Mutational analysis of a nanobody designed against a HEPN domain-containing protein

The target is a HEPN domain-containing protein from the TACK group of archaea. Its site is mostly helical, with some loop residues, and mixes aromatic, aliphatic and polar side chains. The binder is a 112-residue nanobody, numbered sequentially rather than by an antibody scheme. All structures and binding effects are computed, and none has been tested experimentally.

Target sequence: MDLLKRRALSFLEAAKFSLQKGFYDLAAFNAEQAAQIYLKATLLELIGDYPRTYSLIHLLSELKRVDEKLVDGFIRENKRGLHNLEDAYLTSRYFYKSFDREDGEYLIDLAERVISLCEKLRHSMGKI

Starting nanobody: EVQLVESGGGLVQAGGSLRLSCVASGINIEDNMLAWYRQPPGNERDWVATIFGARTYYADSVKGRFTVSRDNAKNTLYLQMNSLEPEDTATYYCWDFFYGIWGQGTLVTVSS

In silico complex, binder last:
Amino acid sequence: MDLLKRRALSFLEAAKFSLQKGFYDLAAFNAEQAAQIYLKATLLELIGDYPRTYSLIHLLSELKRVDEKLVDGFIRENKRGLHNLEDAYLTSRYFYKSFDREDGEYLIDLAERVISLCEKLRHSMGKI
Amino acid sequence: EVQLVESGGGLVQAGGSLRLSCVASGINIEDNMLAWYRQPPGNERDWVATIFGARTYYADSVKGRFTVSRDNAKNTLYLQMNSLEPEDTATYYCWDFFYGIWGQGTLVTVSS
Repeated sequence: MDLLKRRALSFLEAAKFSLQKGFYDLAAFNAEQAAQIYLKATLLELIGDYPRTYSLIHLLSELKRVDEKLVDGFIRENKRGLHNLEDAYLTSRYFYKSFDREDGEYLIDLAERVISLCEKLRHSMGKI
Repeated sequence: EVQLVESGGGLVQAGGSLRLSCVASGINIEDNMLAWYRQPPGNERDWVATIFGARTYYADSVKGRFTVSRDNAKNTLYLQMNSLEPEDTATYYCWDFFYGIWGQGTLVTVSS
């Protein structure tokens, strides 16, 4: 079991807990952390390394080596959301920014879609 | 090895105060999302309070009476419980969301 994947999934569970309790800033923060860490874990497993960056789109772009069409399609379809997700760490932590329930739901759903993409790529490579 | 160890529970009269401690080892709690839960006799664990960074969150039933805090130098999570009521009687647990671990719990009994 990959310890980084386990940690990423713990962040996802923390995001869902936060959403349920109405802590939408924590939901956003934890959703970003889940996606970022899972991407890094997937890159480490499938590529052997990952770039030292906070950019979710950069991390996703490195997965094009596995399946360019699938990853390009995902990035194109979700580009604005991915920027919002990658910024959530700082905006949720350092500002009195108001997140609502819809924001938390969207960002958690997007984090789950990033994880699902990673799992599709892992399965196509015969990993599991 | 990652461990959480709770202490500070005991018998207290209604209206009294207690301070619970949760000492962490094998992890740095400063960067973690941590919570207090409680399990009343014969019931499920209920969420009490969460701390992450400078942010704290409380269940409605304890808001204004309980305060969660931490001491990074001692790697310790605290729960200050004031104006205790008999319905606060429970075993109190600390929880680390990122490692997914519980402590063993500390019993608080609030008598009338």

In the starting model, the nanobody's CDR2 lies against target Phe23, Asp25, Leu26 and Phe29, and CDR3 against Ser10, Phe11, Ala14 and Phe17. CDR1 Met33 and framework Trp47 also meet target Phe17. All mutations are in the nanobody, and each variant is compared with the current lead, initially this design.

Consider F52M together with Y99V. CDR2 Phe52 packs against target Leu26 and Phe29, while CDR3 Tyr99 grazes Arg7. The pair is predicted to help binding and becomes the current lead. Met52 keeps both partners, Val99 makes no steady contact, and binder Phe98 now rests against target Arg7. Flexible methionine may fit the hydrophobic patch better, but the two effects cannot be separated.

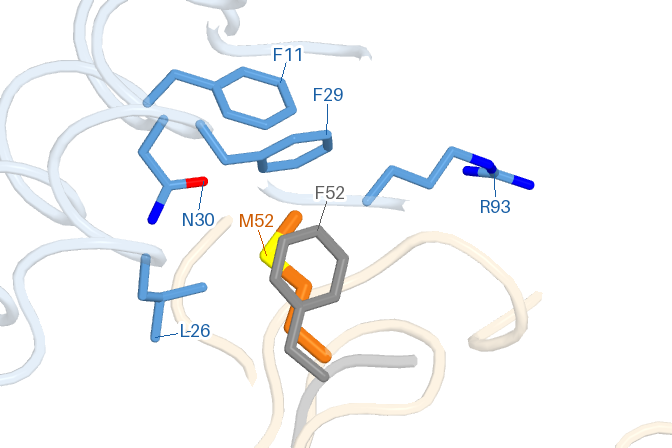
F52M near target Phe11, Leu26, Phe29, Asn30 and Arg93, with the old side chain gray, the new one orange and target residues blue. The close-ups each come from a single predicted structure, whose polar contacts are dashed; a bond that most other predictions lack is treated as absent in the text.

Y57L replaces a CDR2 tyrosine that lies against target Phe23 and Leu26 and hydrogen-bonds to Asp25. When it is introduced into the current lead, predicted binding weakens. Leu57 retains only Phe23, and binder Phe98 loses its packing on target Arg7. The lost ring, hydroxyl or both could be responsible.

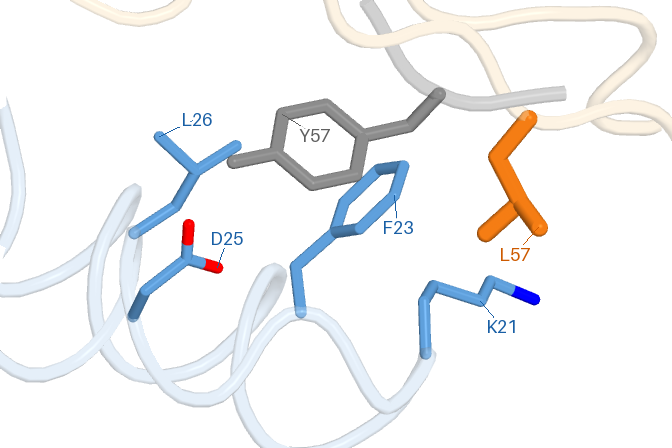
Y57L with target Lys21, Phe23, Asp25 and Leu26.

Y57F removes only the hydroxyl of that tyrosine, the likely donor to target Asp25. Built from the current lead, this variant is the weaker binder in the model. Phe57 still contacts target Phe23 and Leu26, and binder Phe98 gains a backbone hydrogen bond to Ser10, but the bond to Asp25 disappears. Its loss in both substitutions suggests that the hydroxyl matters.

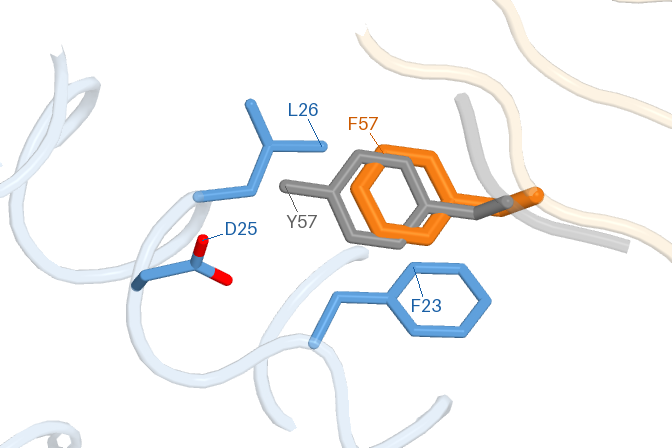
Y57F with target Phe23, Asp25 and Leu26.

N32D puts a negative charge on a CDR1 residue that only brushes target Arg7. With this mutation, predicted binding stays put, and the lead is unchanged. Asp32 makes no steady contact, so the opposite charges apparently form no useful pair.

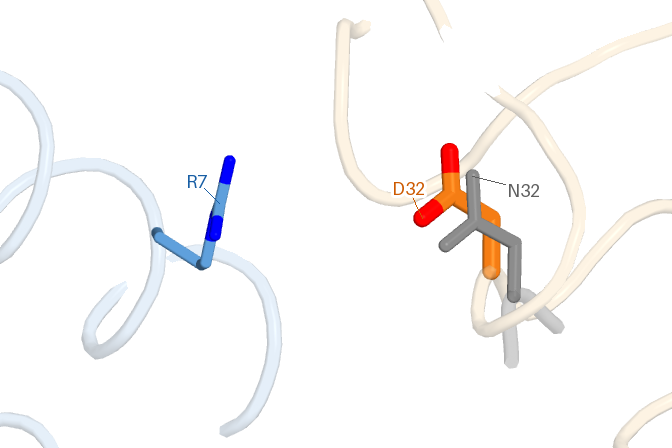
N32D beside target Arg7.

D31S removes the charge from CDR1 Asp31, which has no stable target contact. It yields a binder predicted to be equivalent to the current lead and is not retained. Ser31 also stays clear of the target, which probably explains the tolerance, although binder Met52 picks up target Phe11.

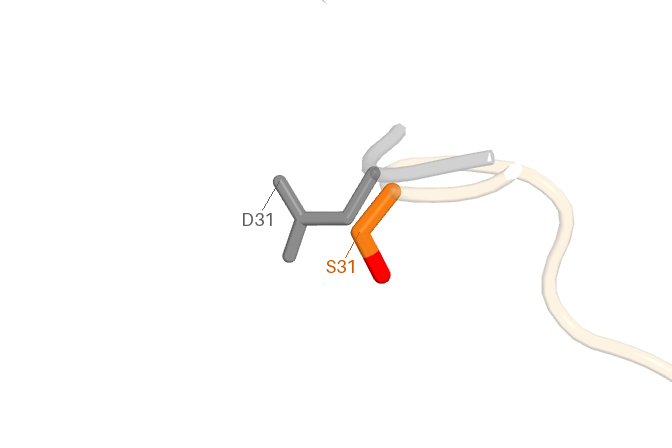
D31S, with no target residue close enough to be drawn.

F97N exchanges the CDR3 ring that packs against target Phe17 for a small amide. According to the prediction, the variant binds far worse than the current lead. No reliable binding pose emerges, suggesting that the interface depends on hydrophobic bulk here.

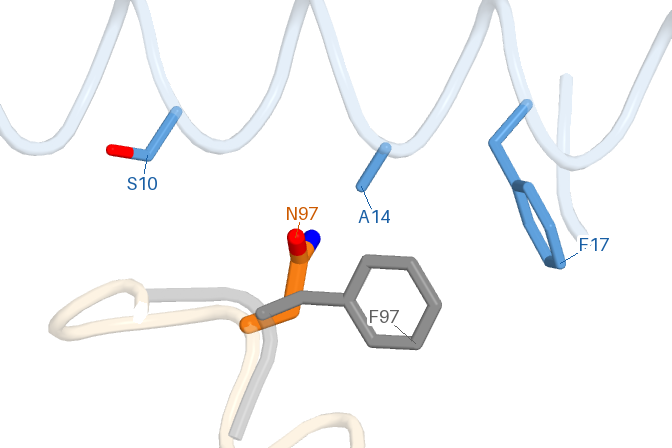
F97N laid onto the earlier design's pose, with target Ser10, Ala14 and Phe17.

D31Q places a longer, neutral side chain at position 31, where aspartate has no lasting partner. It does not appreciably change predicted binding, and Asp31 stays. Gln31 forms a backbone hydrogen bond with target Arg7, and binder Met52 again reaches Phe11, but these additions appear to be worth little.

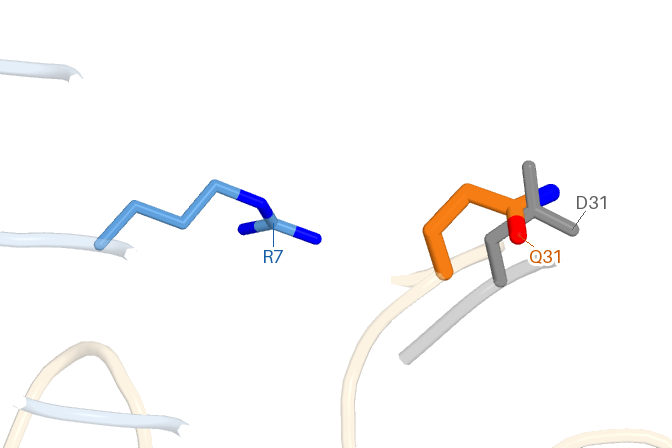
D31Q beside target Arg7.

M33Q makes a polar residue of the CDR1 methionine that contacts target Ala14, Phe17 and Leu26. When it enters the current lead, predicted binding improves greatly, and the variant takes over as lead. Gln33 hydrogen-bonds to target Asn30, and the pose shifts. Binder Phe97 moves from target Phe17 to Phe11, Phe98 trades packing on Arg7 for a backbone hydrogen bond to it, and Val99 also bonds to Arg7 through the backbone. Binder Trp47 loses target Lys21. Glutamine plausibly satisfies a polar group amid hydrophobic residues, though the repositioning may also contribute.

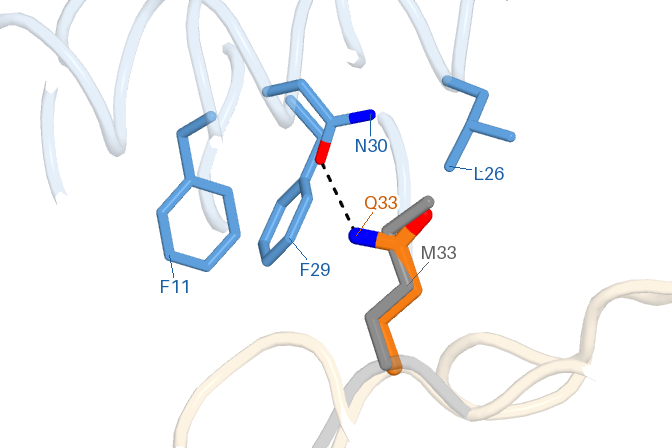
M33Q, with the old binder laid onto the new pose, near target Phe11, Leu26, Phe29 and Asn30.

M52Q and F97W alter two hydrophobic contacts: Met52 now touches target Leu26, Phe29, Ser92 and Arg93, and Phe97 touches Phe11 and Ala14. The double variant is the weaker predicted binder relative to the current lead. Gln52 keeps only Leu26 and Phe29, Trp97 adds Ser10, and binder Arg55 loses its hydrogen bond to the backbone of target Ser92. Polarity at 52 or excess bulk at 97 could account for the decline.

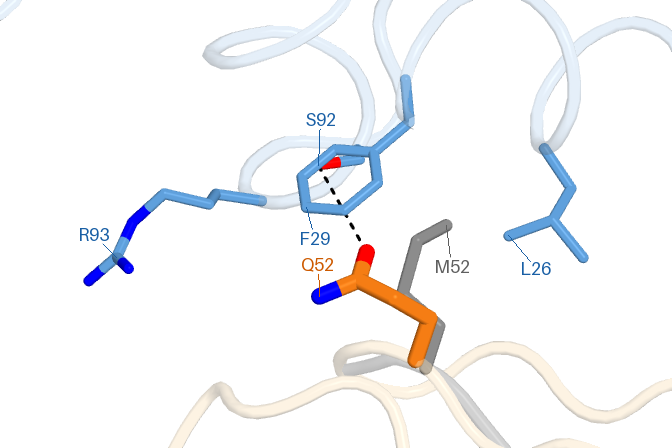
M52Q with target Leu26, Phe29, Ser92 and Arg93.

Y57D and Y58D replace adjacent CDR2 tyrosines. Tyr57 packs against target Phe23, Asp25 and Leu26 and hydrogen-bonds to Asp25, whereas Tyr58 just reaches Phe23. With both mutations, predicted binding drops sharply. The model finds no dependable pose. Lost aromatic packing and repulsion from target Asp25 are likely causes, but neither mutation can be blamed alone.

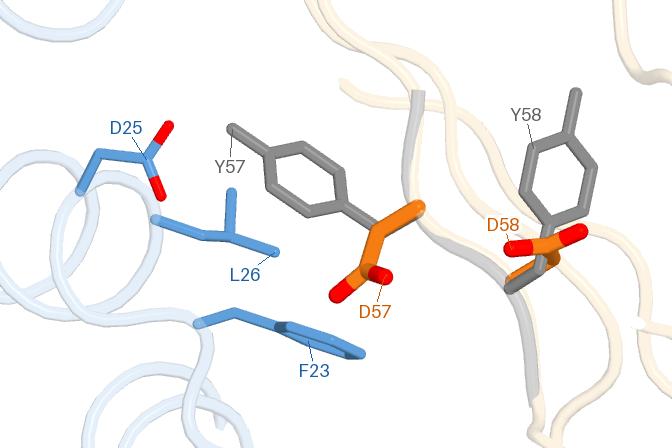
Y57D and Y58D laid onto the earlier design's pose, with target Phe23, Asp25 and Leu26.

F98Q and V99W change two CDR3 residues that each make a backbone hydrogen bond with target Arg7. Together they yield a binder modeled as equivalent to the current lead, which is kept. Gln98 preserves its bond, while Trp99 has no steady contact. A bond made through the main chain may depend little on the side chain at 98.

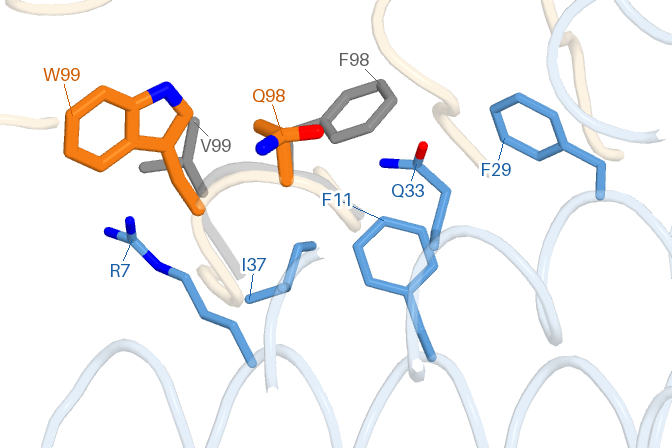
F98Q and V99W with target Arg7, Phe11, Phe29, Gln33 and Ile37.

M52L substitutes a branched side chain for the methionine lying against target Leu26, Phe29, Ser92 and Arg93. According to the prediction, this variant binds better than the current lead, and it is carried forward. Leu52 keeps all but Arg93, and binder Val99 loses its backbone bond to target Arg7. The contacts do not explain the gain, although a less flexible hydrophobic side chain may cost less to order on binding.

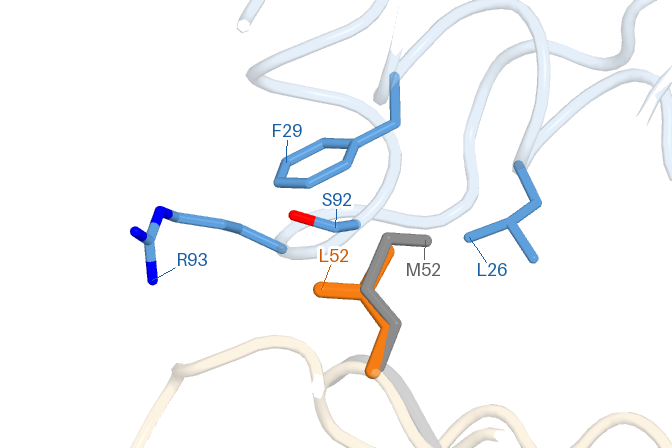
M52L with target Leu26, Phe29, Ser92 and Arg93.

Next come F98T and V99Y, where Phe98 has a backbone hydrogen bond with target Arg7 and Val99 barely reaches it. The pair makes no real difference to predicted binding and is not adopted. Thr98 and Tyr99 reproduce those contacts, again suggesting that these side chains contribute little.

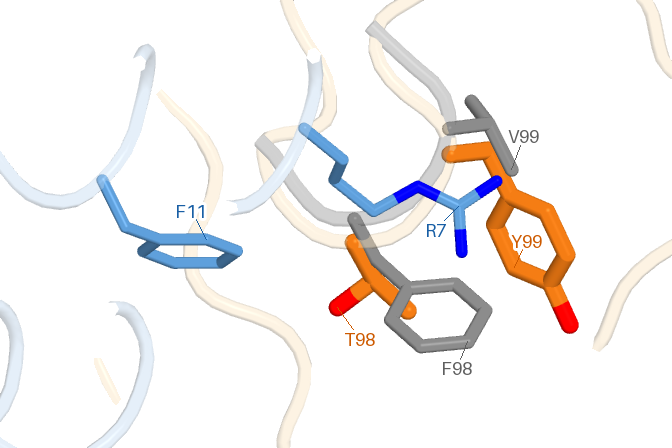
F98T and V99Y with target Arg7 and Phe11.

F97V shrinks the residue that covers target Phe11 and Ala14. When it is introduced into the current lead, predicted binding weakens. Val97 reaches only Phe11, which binder Phe98 now also contacts. Valine is hydrophobic but probably too short to fill the space.

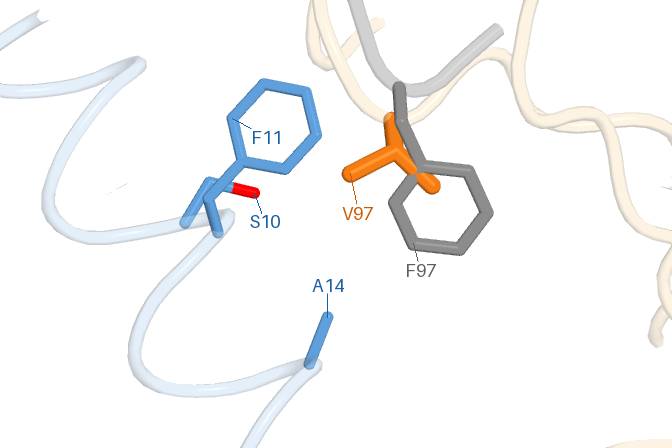
F97V with target Ser10, Phe11 and Ala14.

Q33F and R55H replace two polar residues. Gln33 hydrogen-bonds to target Asn30, while CDR2 Arg55 lies against Asp25 and Phe95, forms a salt bridge with Asp25 and bonds to the Thr91 backbone. Built from the current lead, the variant is by far the weaker predicted binder. It has no convincing pose. Phenylalanine cannot supply the amide's hydrogen bond, and shorter, mostly neutral histidine is unlikely to keep the salt bridge, so either could be responsible.

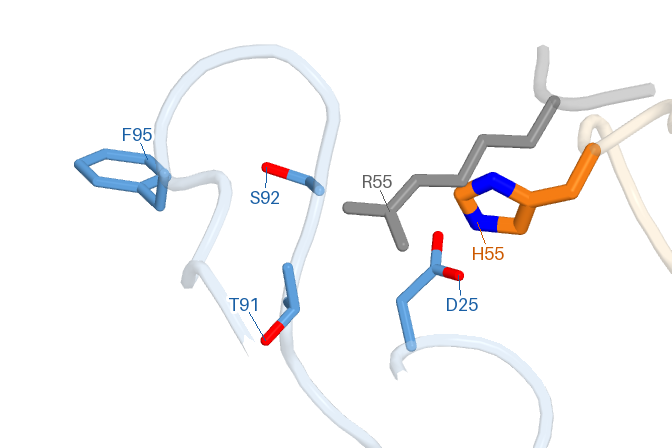
R55H with target Asp25, Thr91, Ser92 and Phe95.

Q33F alone replaces the partner of target Asn30 and leaves binder Arg55 intact. Predicted binding falls steeply, again without a reliable pose. This mutation is therefore sufficient for a large loss, and the effect of R55H remains unresolved. The rigid ring probably crowds a space that accommodates methionine or glutamine and leaves Asn30 unpaired.

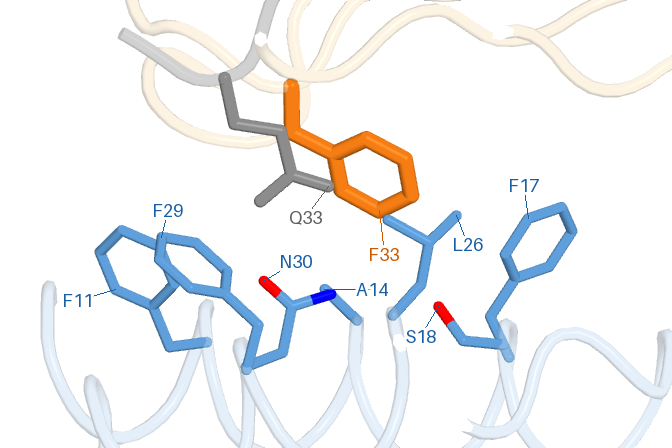
Q33F with target Phe11, Ala14, Phe17, Ser18, Leu26, Phe29 and Asn30.

A54P constrains CDR2 at an alanine that touches target Phe95. It yields a binder predicted to match the current lead, so alanine remains. Pro54 instead grazes target Ser92, suggesting that the contact with Phe95 is dispensable.

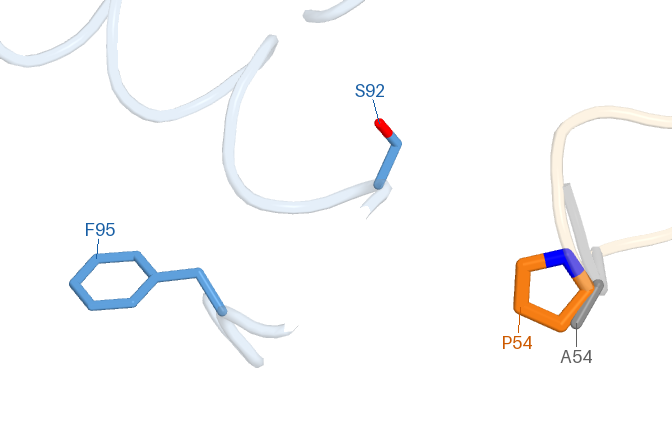
A54P with target Ser92 and Phe95.

The best design overall is the lead established by M52L, which differs from the start by M33Q, F52L and Y99V. It has a confidently modeled interface and is predicted to bind far better than the starting nanobody.

Final nanobody: EVQLVESGGGLVQAGGSLRLSCVASGINIEDNQLAWYRQPPGNERDWVATILGARTYYADSVKGRFTVSRDNAKNTLYLQMNSLEPEDTATYYCWDFFVGIWGQGTLVTVSS

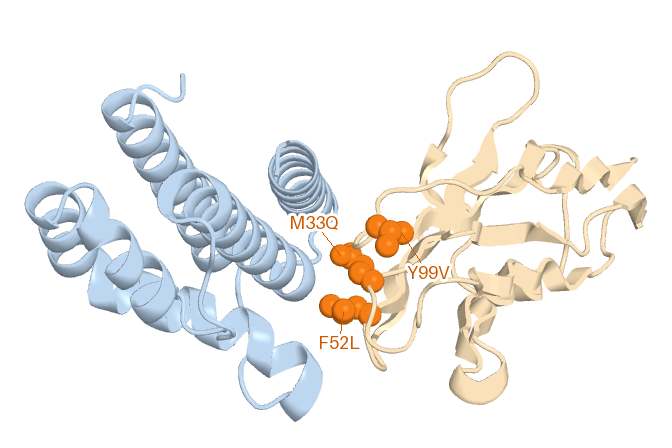
The final complex, with the target pale blue, the binder pale orange and side chains that differ from the start as orange spheres.

The predictions favor a binder that combines fitted hydrophobic packing with well-placed polar groups. Position 33 prefers glutamine, paired with target Asn30. Position 52 prefers leucine against target Leu26 and Phe29, position 97 phenylalanine over Phe11 and Ala14, and position 57 tyrosine, with its ring on Phe23 and Leu26 and its hydroxyl toward Asp25. Binder Arg55 pairs with target Asp25 and Trp47 covers Phe17 and Phe23, although neither is tested individually.

Binder positions 54, 98 and 99 appear tolerant. So do 31 and 32, but they are varied only before the pose shift, and Asp31 forms a salt bridge with target Arg93 in the final model. The predictions argue against a bulky aromatic at 33, a small or polar residue at 97, loss of the hydroxyl at 57, and paired aspartates at 57 and 58 beside target Asp25.